A nanobody against a bacterial RNA methyltransferase

The starting design was a 119-residue nanobody that rested its three CDR loops mainly against the strands of its target, an RNA methyltransferase from Pseudomonadota, or possibly one domain of it. All structures and outcomes here came from computational prediction and may not reflect real binding.

The target sequence was: MCLGIPVQVLECGAHFARCVGRNGEVRIDLSLVGAQPVGSWLLCFLDAAREVIDAERAASINAALNALAAVQSGETDLSAFFADLDREPQLPEFLRTQTS

The starting nanobody was: QVQLQESGGGLVQAGGSLRLSCAASGSNLFFWKRGWYRQAPGKLRELVAAIDFAGKTDYADSVKGRFTISRDNAKNTVYLQMNSLKAEDTAVYYCNARLKLSKGDYDYWGQGTQVTVSS

The two are predicted to dock like this:
């Protein structure tokens, strides 16, 4: 599921924009919002812009996403590391979202 | 079209402090990794400090504990606070902004600012 992520316009065409977001470059459908200047922030879902947002709102959403990623990375690191790299994925047996 | 402008360099006595600034224009660099490098005459350019969009920092061992990198995203600017300066810190300091993409990287440099530490 994904309610939307902020991306920033690098290049804008009539119907699509090349943007950058937390996961890298992405092409964004502009059907709902229209063409946007370079540097505009867009809130996107499934590679389509849903809303034009300002930098402050983008920063708040990105901060929340950074916090979520840090939690998931720690959780992933814990399970992947101890079972680790050269070992086979054994197991969800340590499905602990909280740590010990 | 991104442009980086360093400021704050100069002559300072050993033990002193300087604060370098790197203002960016042409685009907002929120997702970019920002950093400072330095090059003394006859030496290779070396990383001094870097900071990514999540705030994670990385420092050269030779400056750890003395230098602090920070970023102000509202001003599109990064800073390098340099304390307890030593003669070996004398170099031209360059700011850098880098964005890694799946198809390649963008990499921009400032023109450099001289820092000279005298005894």
């Amino acid at each position: 599921m994904c309610l939307g992520i902020p991306v920033q316009v690098l290049e804008c065409g009539a119907h699509f924009a090349r943007c950058v977001g937390r996961n890298g470059e992405v092409r964004i459908d502009l059907s709902l919002v229209g063409a946007q200047p370079v540097g505009s922030w867009l809130l996107c879902f499934l590679d389509a812009a849903r809303e034009v947002i300002d930098a402050e709102r983008a920063a708040s959403i990105n901060a929340a996403l950074n916090a979520l990623a840090a939690v998931q990375s720690g959780e992933t690191d814990l399970s992947a590391f101890f079972a680790d790299l050269d070992r086979e994925p054994q197991l969800p047996e340590f499905l602990r979202t909280q740590t010990s | 079209q991104v442009q980086l402008q360093e400021s704050g360099g100069g002559l300072v006595q050993a033990g002193g402090s300087l604060r370098l600034s790197c203002a960016a224009s042409g685009s907002n660099l929120f997702f970019w990794k920002r950093g400072w490098y330095r090059q003394a005459p006859g030496k290779l350019r070396e990383l001094v400090a870097a900071i990514d969009f999540a705030g994670k920092t990385d420092y050269a061992d030779s400056v750890k504990g003395r230098f602090t990198i920070s970023r102000d995203n509202a001003k599109n600017t990064v800073y390098l606070q340099m304390n307890s300066l030593k003669a070996e810190d004398t170099a031209v300091y360059y700011c850098n902004a880098r964005l890694k993409l799946s198809k390649g990287d963008y990499d921009y440099w400032g023109q450099g600012t001289q820092v000279t530490v005298s005894s």

Numbering ran sequentially along each chain, without an antibody scheme. In the nanobody's CDR1, Phe30 lay against target Trp41 and Asn62, while Phe31 covered target Val20, Gly21, Arg22 and Trp41. Phe53 in CDR2 leaned on target Arg22. In CDR3, Leu99 met target Val20, and Tyr106 hydrogen-bonded to target Arg18. Every change was made to the nanobody, and each variant was built on and compared with the reference, the best design up to that point.

We begin with p.Asn28Tyr, p.Phe31Asn and p.Leu99Pro together. Asn28, in CDR1, had grazed target Gln8 and Trp41, Phe31 had covered the patch around target Val20, and Leu99 had touched Val20 too. Predicted binding suffered. The variant could not be placed reliably, perhaps because two hydrophobic contacts had been disturbed at once, though no single change could be blamed.

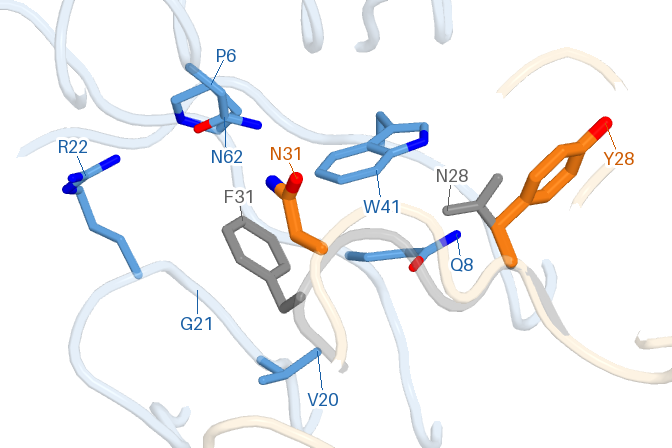
Here p.Phe31Asn and p.Asn28Tyr are overlaid on the earlier pose near target Gln8, Val20 and Trp41, with old side chains gray, new ones orange and target residues blue. Dashes in these pictures mark polar contacts in a single prediction; the discussion ignores those that don't recur across predictions.

Next came p.Phe31Leu alone, replacing the ring that spanned target Val20, Gly21, Arg22 and Trp41. This variant was predicted to bind less strongly than the reference. No dependable pose emerged. Leucine is also hydrophobic, so the patch probably needed the breadth and flatness of a ring.

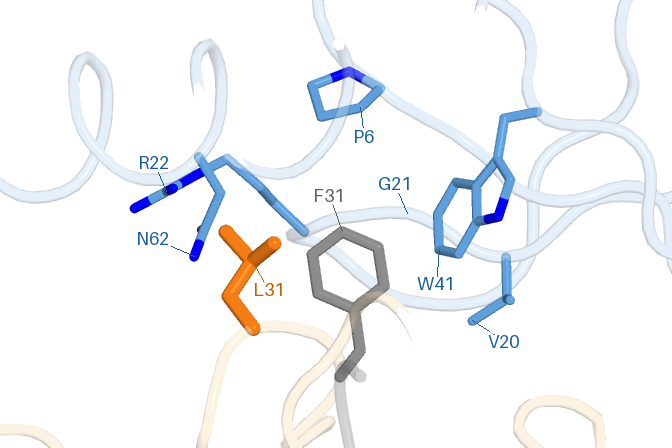
The change p.Phe31Leu is shown by target Val20, Gly21, Arg22 and Trp41.

The pair p.Ser27Arg and p.Trp32Tyr altered two CDR1 residues that had no lasting contact with the target. Honestly, this looked like a large improvement in the prediction, and it became the reference. Arg27 reached target Gln8, while Tyr32 stayed off the target. The backbone of nanobody Asn28 also gained a hydrogen bond to Gln8, and Tyr106 settled against target Leu10. Arginine's length may have extended the interface, but an indirect contribution from Tyr32 could not be excluded.

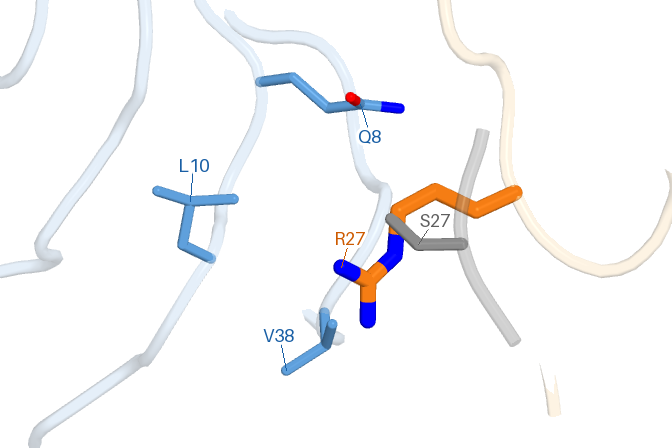
The change p.Ser27Arg is shown with target Gln8, Leu10 and Val38.

With p.Tyr106Arg, the residue replaced had rested on target Leu10 and hydrogen-bonded to target Arg18. Computed binding was on par with the reference, which was kept. Arg106 only brushed Leu10 and lost the hydrogen bond, but nanobody Leu101 now contacted Leu10, which may have compensated.

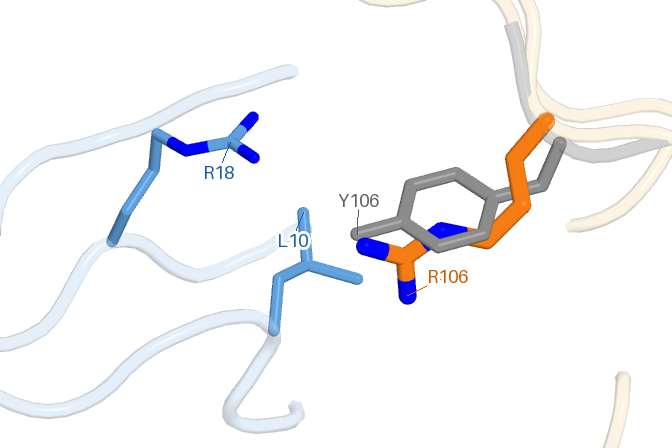
The change p.Tyr106Arg is shown beside target Leu10 and Arg18.

Back in CDR1, p.Asn28Ser came with p.Phe30Pro. Asn28 had bonded through its backbone to target Gln8 and touched target Trp41, while Phe30 had lain against Trp41 and Asn62. Predicted binding suffered badly. There was no trustworthy pose. Proline removes the aromatic ring and constrains the backbone, making it a plausible culprit, although the serine was never tested separately.

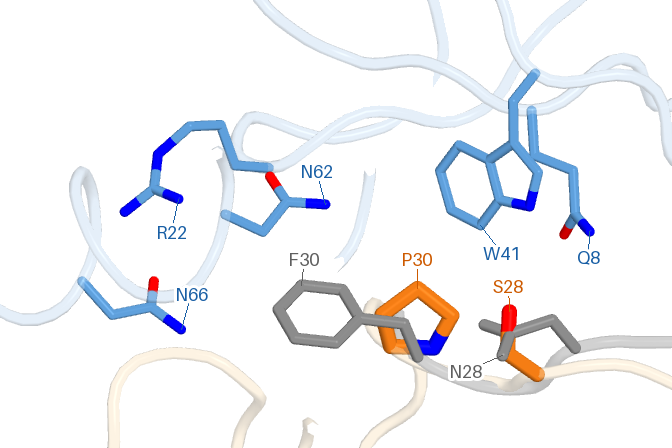
The changes p.Asn28Ser and p.Phe30Pro are shown near target Gln8, Trp41 and Asn62.

In CDR3, p.Ser102Gly replaced a serine that hydrogen-bonded to target Glu25. The variant was expected to bind far less strongly than the reference. Its position on the target became uncertain. Glycine lacks the hydroxyl and makes a backbone more flexible, so a loosened loop may have mattered as much as the missing bond.

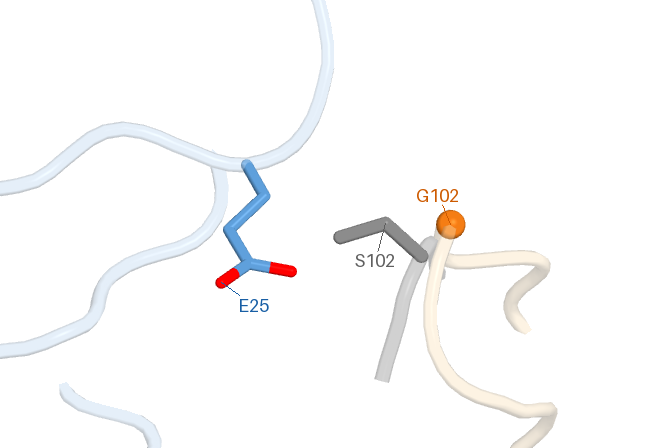
The change p.Ser102Gly is shown next to target Glu25.

Then came p.Phe53Trp in CDR2, where phenylalanine leaned on target Arg22 and its backbone hydrogen-bonded to target Asn66. In the prediction, this looked like a long step backward. No convincing complex formed. Both residues are aromatic, so the larger indole may simply have fitted poorly between the target's loop and helix.

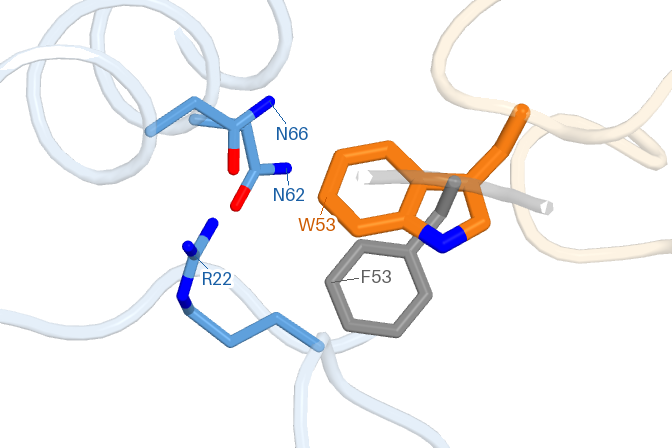
The change p.Phe53Trp is shown with target Arg22, Asn62 and Asn66.

Another variant joined p.Phe30Leu to p.Ser102Trp. Phe30 had contacted target Trp41 and Asn62, and Ser102 had bonded to target Glu25. Modelled binding was much weaker than that of the reference. The pose shifted, with Leu30 keeping both partners and adding target Ala58 and Ala59, while Trp102 only skimmed Glu25. Nanobody Phe31 picked up target Pro6, and the Phe53 backbone bonded to target Asn62. These extra contacts did not explain the loss, and either change might have caused it.

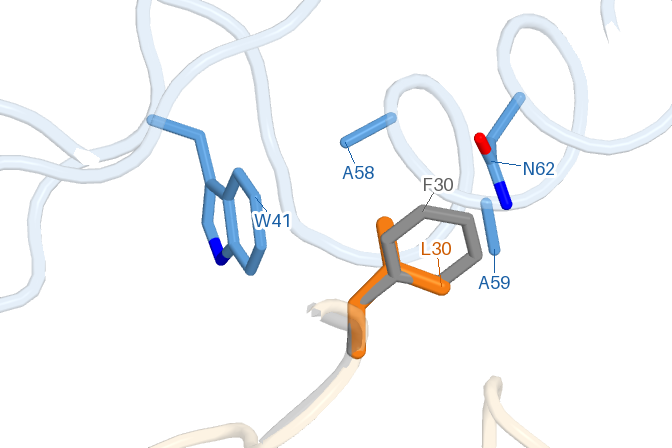
The change p.Phe30Leu is shown by target Trp41, Ala58, Ala59 and Asn62, with the old binder overlaid on the new pose.

The single change p.Leu101Phe enlarged a CDR3 residue that had touched target Glu25. Predicted binding improved, and this variant became the reference. Phe101 kept Glu25 and added target Leu10, Glu11 and Arg18. Nanobody Lys103 gained a salt bridge with Glu11, although Tyr106 lost its bond to Arg18. The broader ring probably covered this surface better than leucine had.

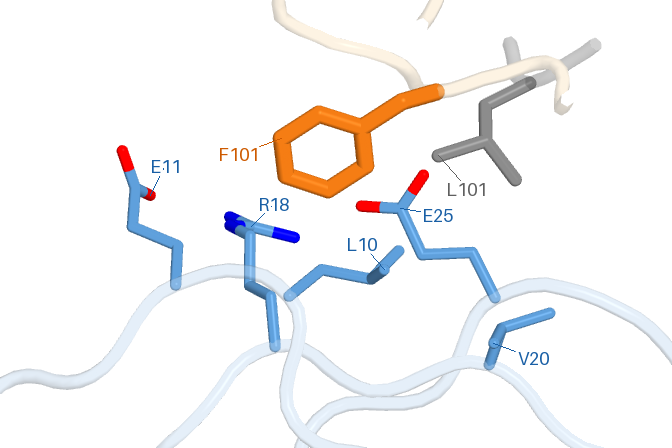
The change p.Leu101Phe is shown among target Leu10, Glu11, Arg18 and Glu25.

The changes p.Phe30Ser, p.Phe101Lys and p.Ser102Glu then came together. Phe30 had met target Trp41 and Asn62, Phe101 had spanned target Leu10, Glu11, Arg18 and Glu25, and Ser102 had bonded to Glu25 through both backbone and side chain. The variant was predicted to bind far less strongly. It had no reliable placement. Two rings were gone and a negative charge had been introduced near target Glu25, any of which could have hurt.

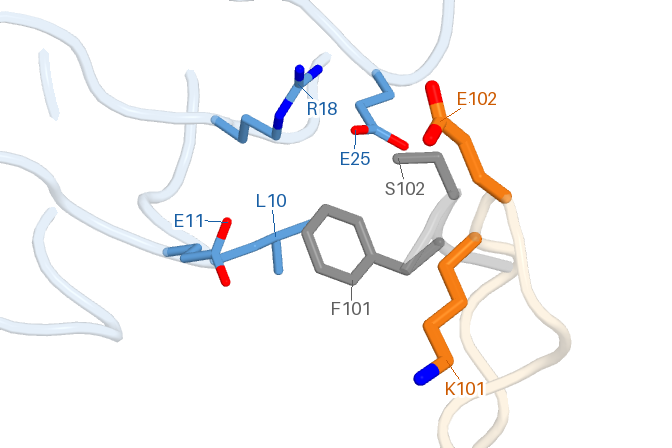
The changes p.Phe101Lys and p.Ser102Glu are overlaid on the earlier pose near target Leu10, Glu11, Arg18 and Glu25.

With p.Tyr106Val, the outgoing tyrosine had lain against target Leu10 and hydrogen-bonded to its backbone. Honestly, the computed result looked like a major setback. The pose could no longer be trusted. Since arginine had been tolerated here in an earlier reference, the short, branched valine probably lacked the necessary reach or a polar tip.

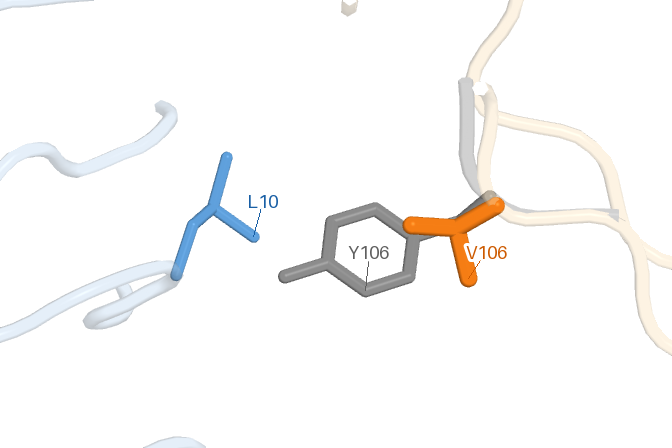
The change p.Tyr106Val is overlaid on the earlier pose beside target Leu10.

The next variant combined p.Asn28Asp, p.Lys100Asp and p.Ser102Thr. Asn28 had touched target Trp41 and bonded through its backbone to target Gln8, Lys100 in CDR3 had no persistent partner, and Ser102 had bonded to target Glu25. Predicted binding was stronger than that of the reference, and all three changes were carried forward. Asp28 kept its contacts and added a hydrogen bond to Trp41, plausibly because a carboxylate accepts well from the indole NH.

Asp100 stayed clear of the target, and Thr102 only grazed target Leu10, Arg18 and Glu25, so the serine's bonds had not been indispensable. Nanobody Phe101 moved over to target Val20 and Gly24, and Tyr106 regained its bond to Arg18. The gain could not be assigned to any one change.

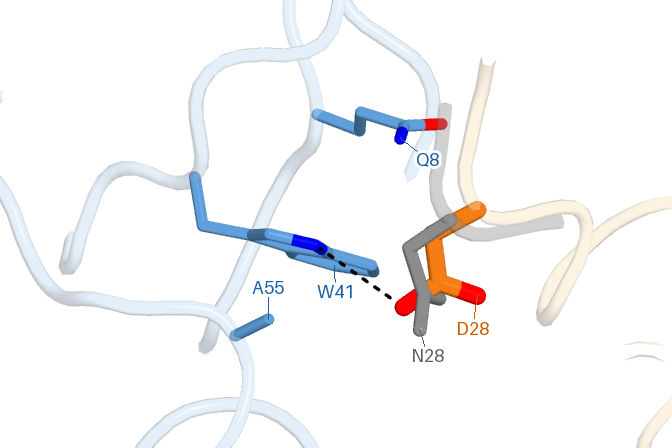
The change p.Asn28Asp is shown with target Gln8, Trp41 and Ala55.

Then p.Phe31Asn appeared on its own, replacing the ring over target Val20, Gly21, Arg22 and Trp41. Expected binding suffered severely. No credible pose remained. A small polar amide presumably could not cover this patch, which agreed with the leucine result in pointing to a need for the ring.

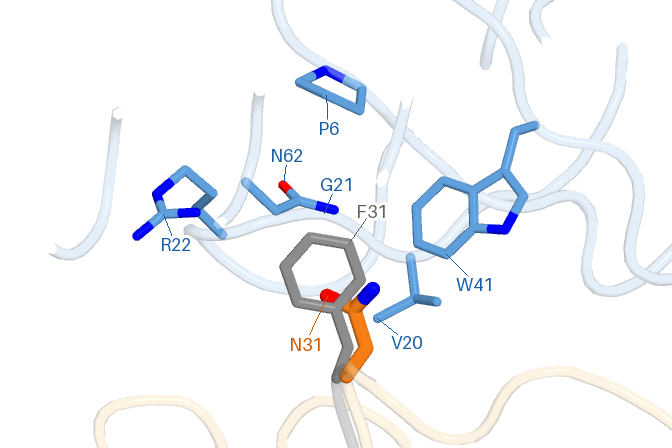
The change p.Phe31Asn is overlaid on the earlier pose by target Val20, Gly21, Arg22 and Trp41.

Within CDR3, p.Leu99Phe, p.Phe101Val and p.Tyr106Ile were combined. Leu99 had touched target Leu10 and Val20, Phe101 had met target Val20 and Gly24, and Tyr106 had rested on Leu10 while bonding to its backbone and to target Arg18. The variant was predicted to bind much less strongly than the reference. Its docking was unresolved. All three replacements were hydrophobic, so shape or the lost hydroxyl probably mattered, though the effects could not be separated.

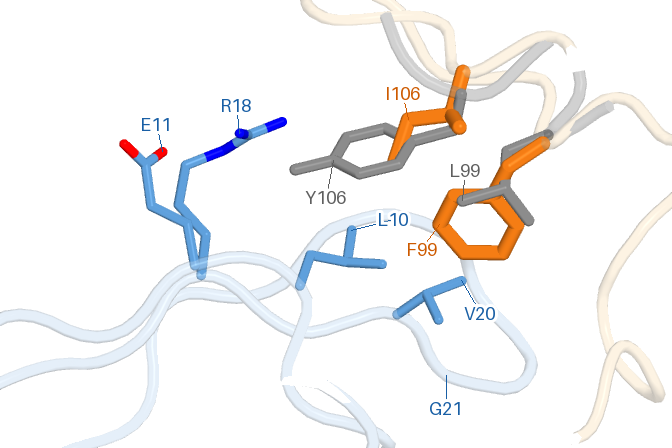
The changes p.Leu99Phe and p.Tyr106Ile are overlaid on the earlier pose near target Leu10, Arg18 and Val20.

The pair p.Phe53Val and p.Phe101Leu made two aromatic residues aliphatic. Phe53 had contacted target Arg22 and, through its backbone, Asn66, while Phe101 had met target Val20 and Gly24. In the prediction, this looked like a big step backward. No pose was well supported. Leucine had already fared worse than phenylalanine at 101, and valine may have offered too little surface to Arg22, so both could have contributed.

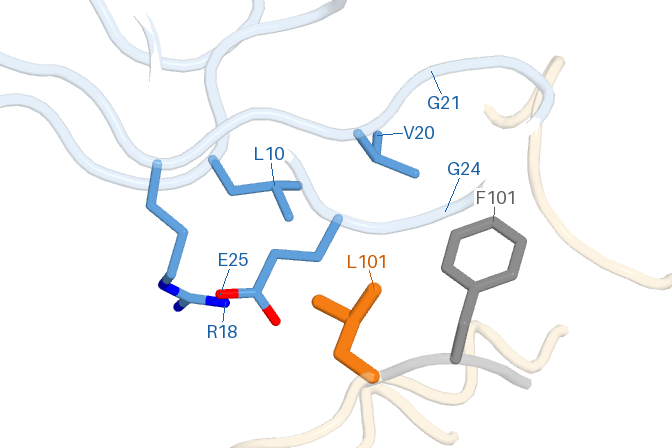
The change p.Phe101Leu is shown near target Val20, Gly21, Gly24 and Glu25.

With p.Phe53Gln, a polar amide replaced the ring against target Arg22, at the position whose backbone bonded to target Asn66. Computed binding was far weaker than that of the reference. Gln53 held no stable contact, and nanobody Tyr106 lost its bond to target Arg18, although Phe101 gained target Glu25. Alongside the tryptophan and valine variants, this suggested that the site wanted a ring of about phenylalanine's size.

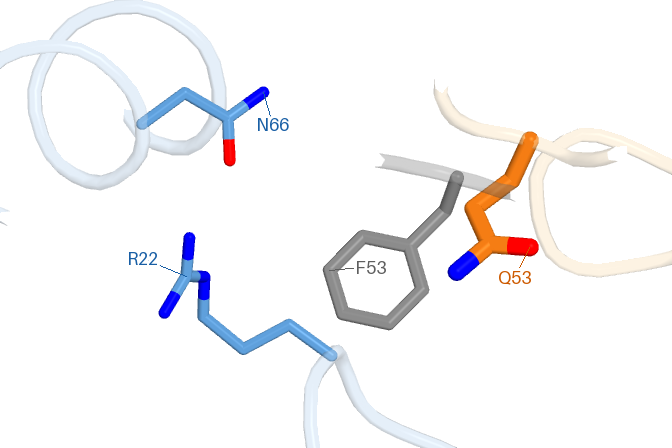
The change p.Phe53Gln is shown with target Arg22 and Asn66.

The best design overall therefore carried p.Ser27Arg, p.Asn28Asp, p.Trp32Tyr, p.Lys100Asp, p.Leu101Phe and p.Ser102Thr. It was predicted to bind far better than the starting design, with a confidently modelled interface.

Its sequence was: QVQLQESGGGLVQAGGSLRLSCAASGRDLFFYKRGWYRQAPGKLRELVAAIDFAGKTDYADSVKGRFTISRDNAKNTVYLQMNSLKAEDTAVYYCNARLDFTKGDYDYWGQGTQVTVSS

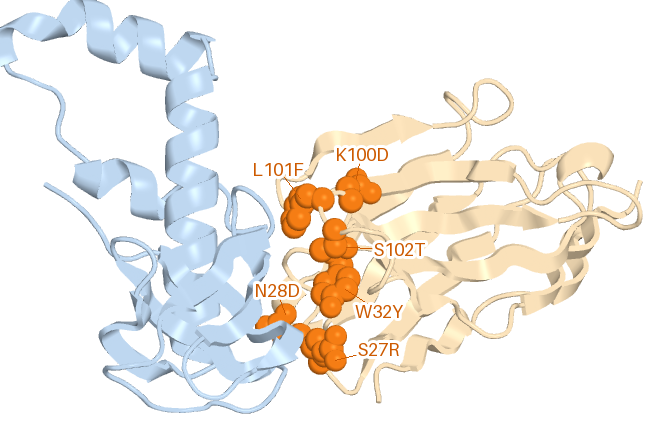
The whole final complex is shown with the target pale blue, the binder pale orange and side chains that differ from the start as orange spheres.

So what did this target want? The predictions favored phenylalanine at nanobody position 31, over target Val20, Gly21, Arg22 and Trp41, at 53, against target Arg22, and at 101, near target Val20 and Gly24. Nanobody Phe30, against target Trp41 and Asn62, and Leu99, against target Leu10 and Val20, also seemed worth keeping, although neither was changed alone.

Around those residues, the predictions favored a long side chain with a polar tip at nanobody 106, beside target Leu10. Nanobody Arg27 by target Gln8, the hydrogen-bond acceptor Asp28 by target Trp41 and a small hydroxyl-bearing residue at 102 belonged to the best combination, though arginine, aspartate and threonine were only introduced alongside other changes. The predictions argued against trading the interface rings for small polar or aliphatic side chains, enlarging Phe53 to tryptophan, shortening Tyr106 to valine, or putting glycine at 102.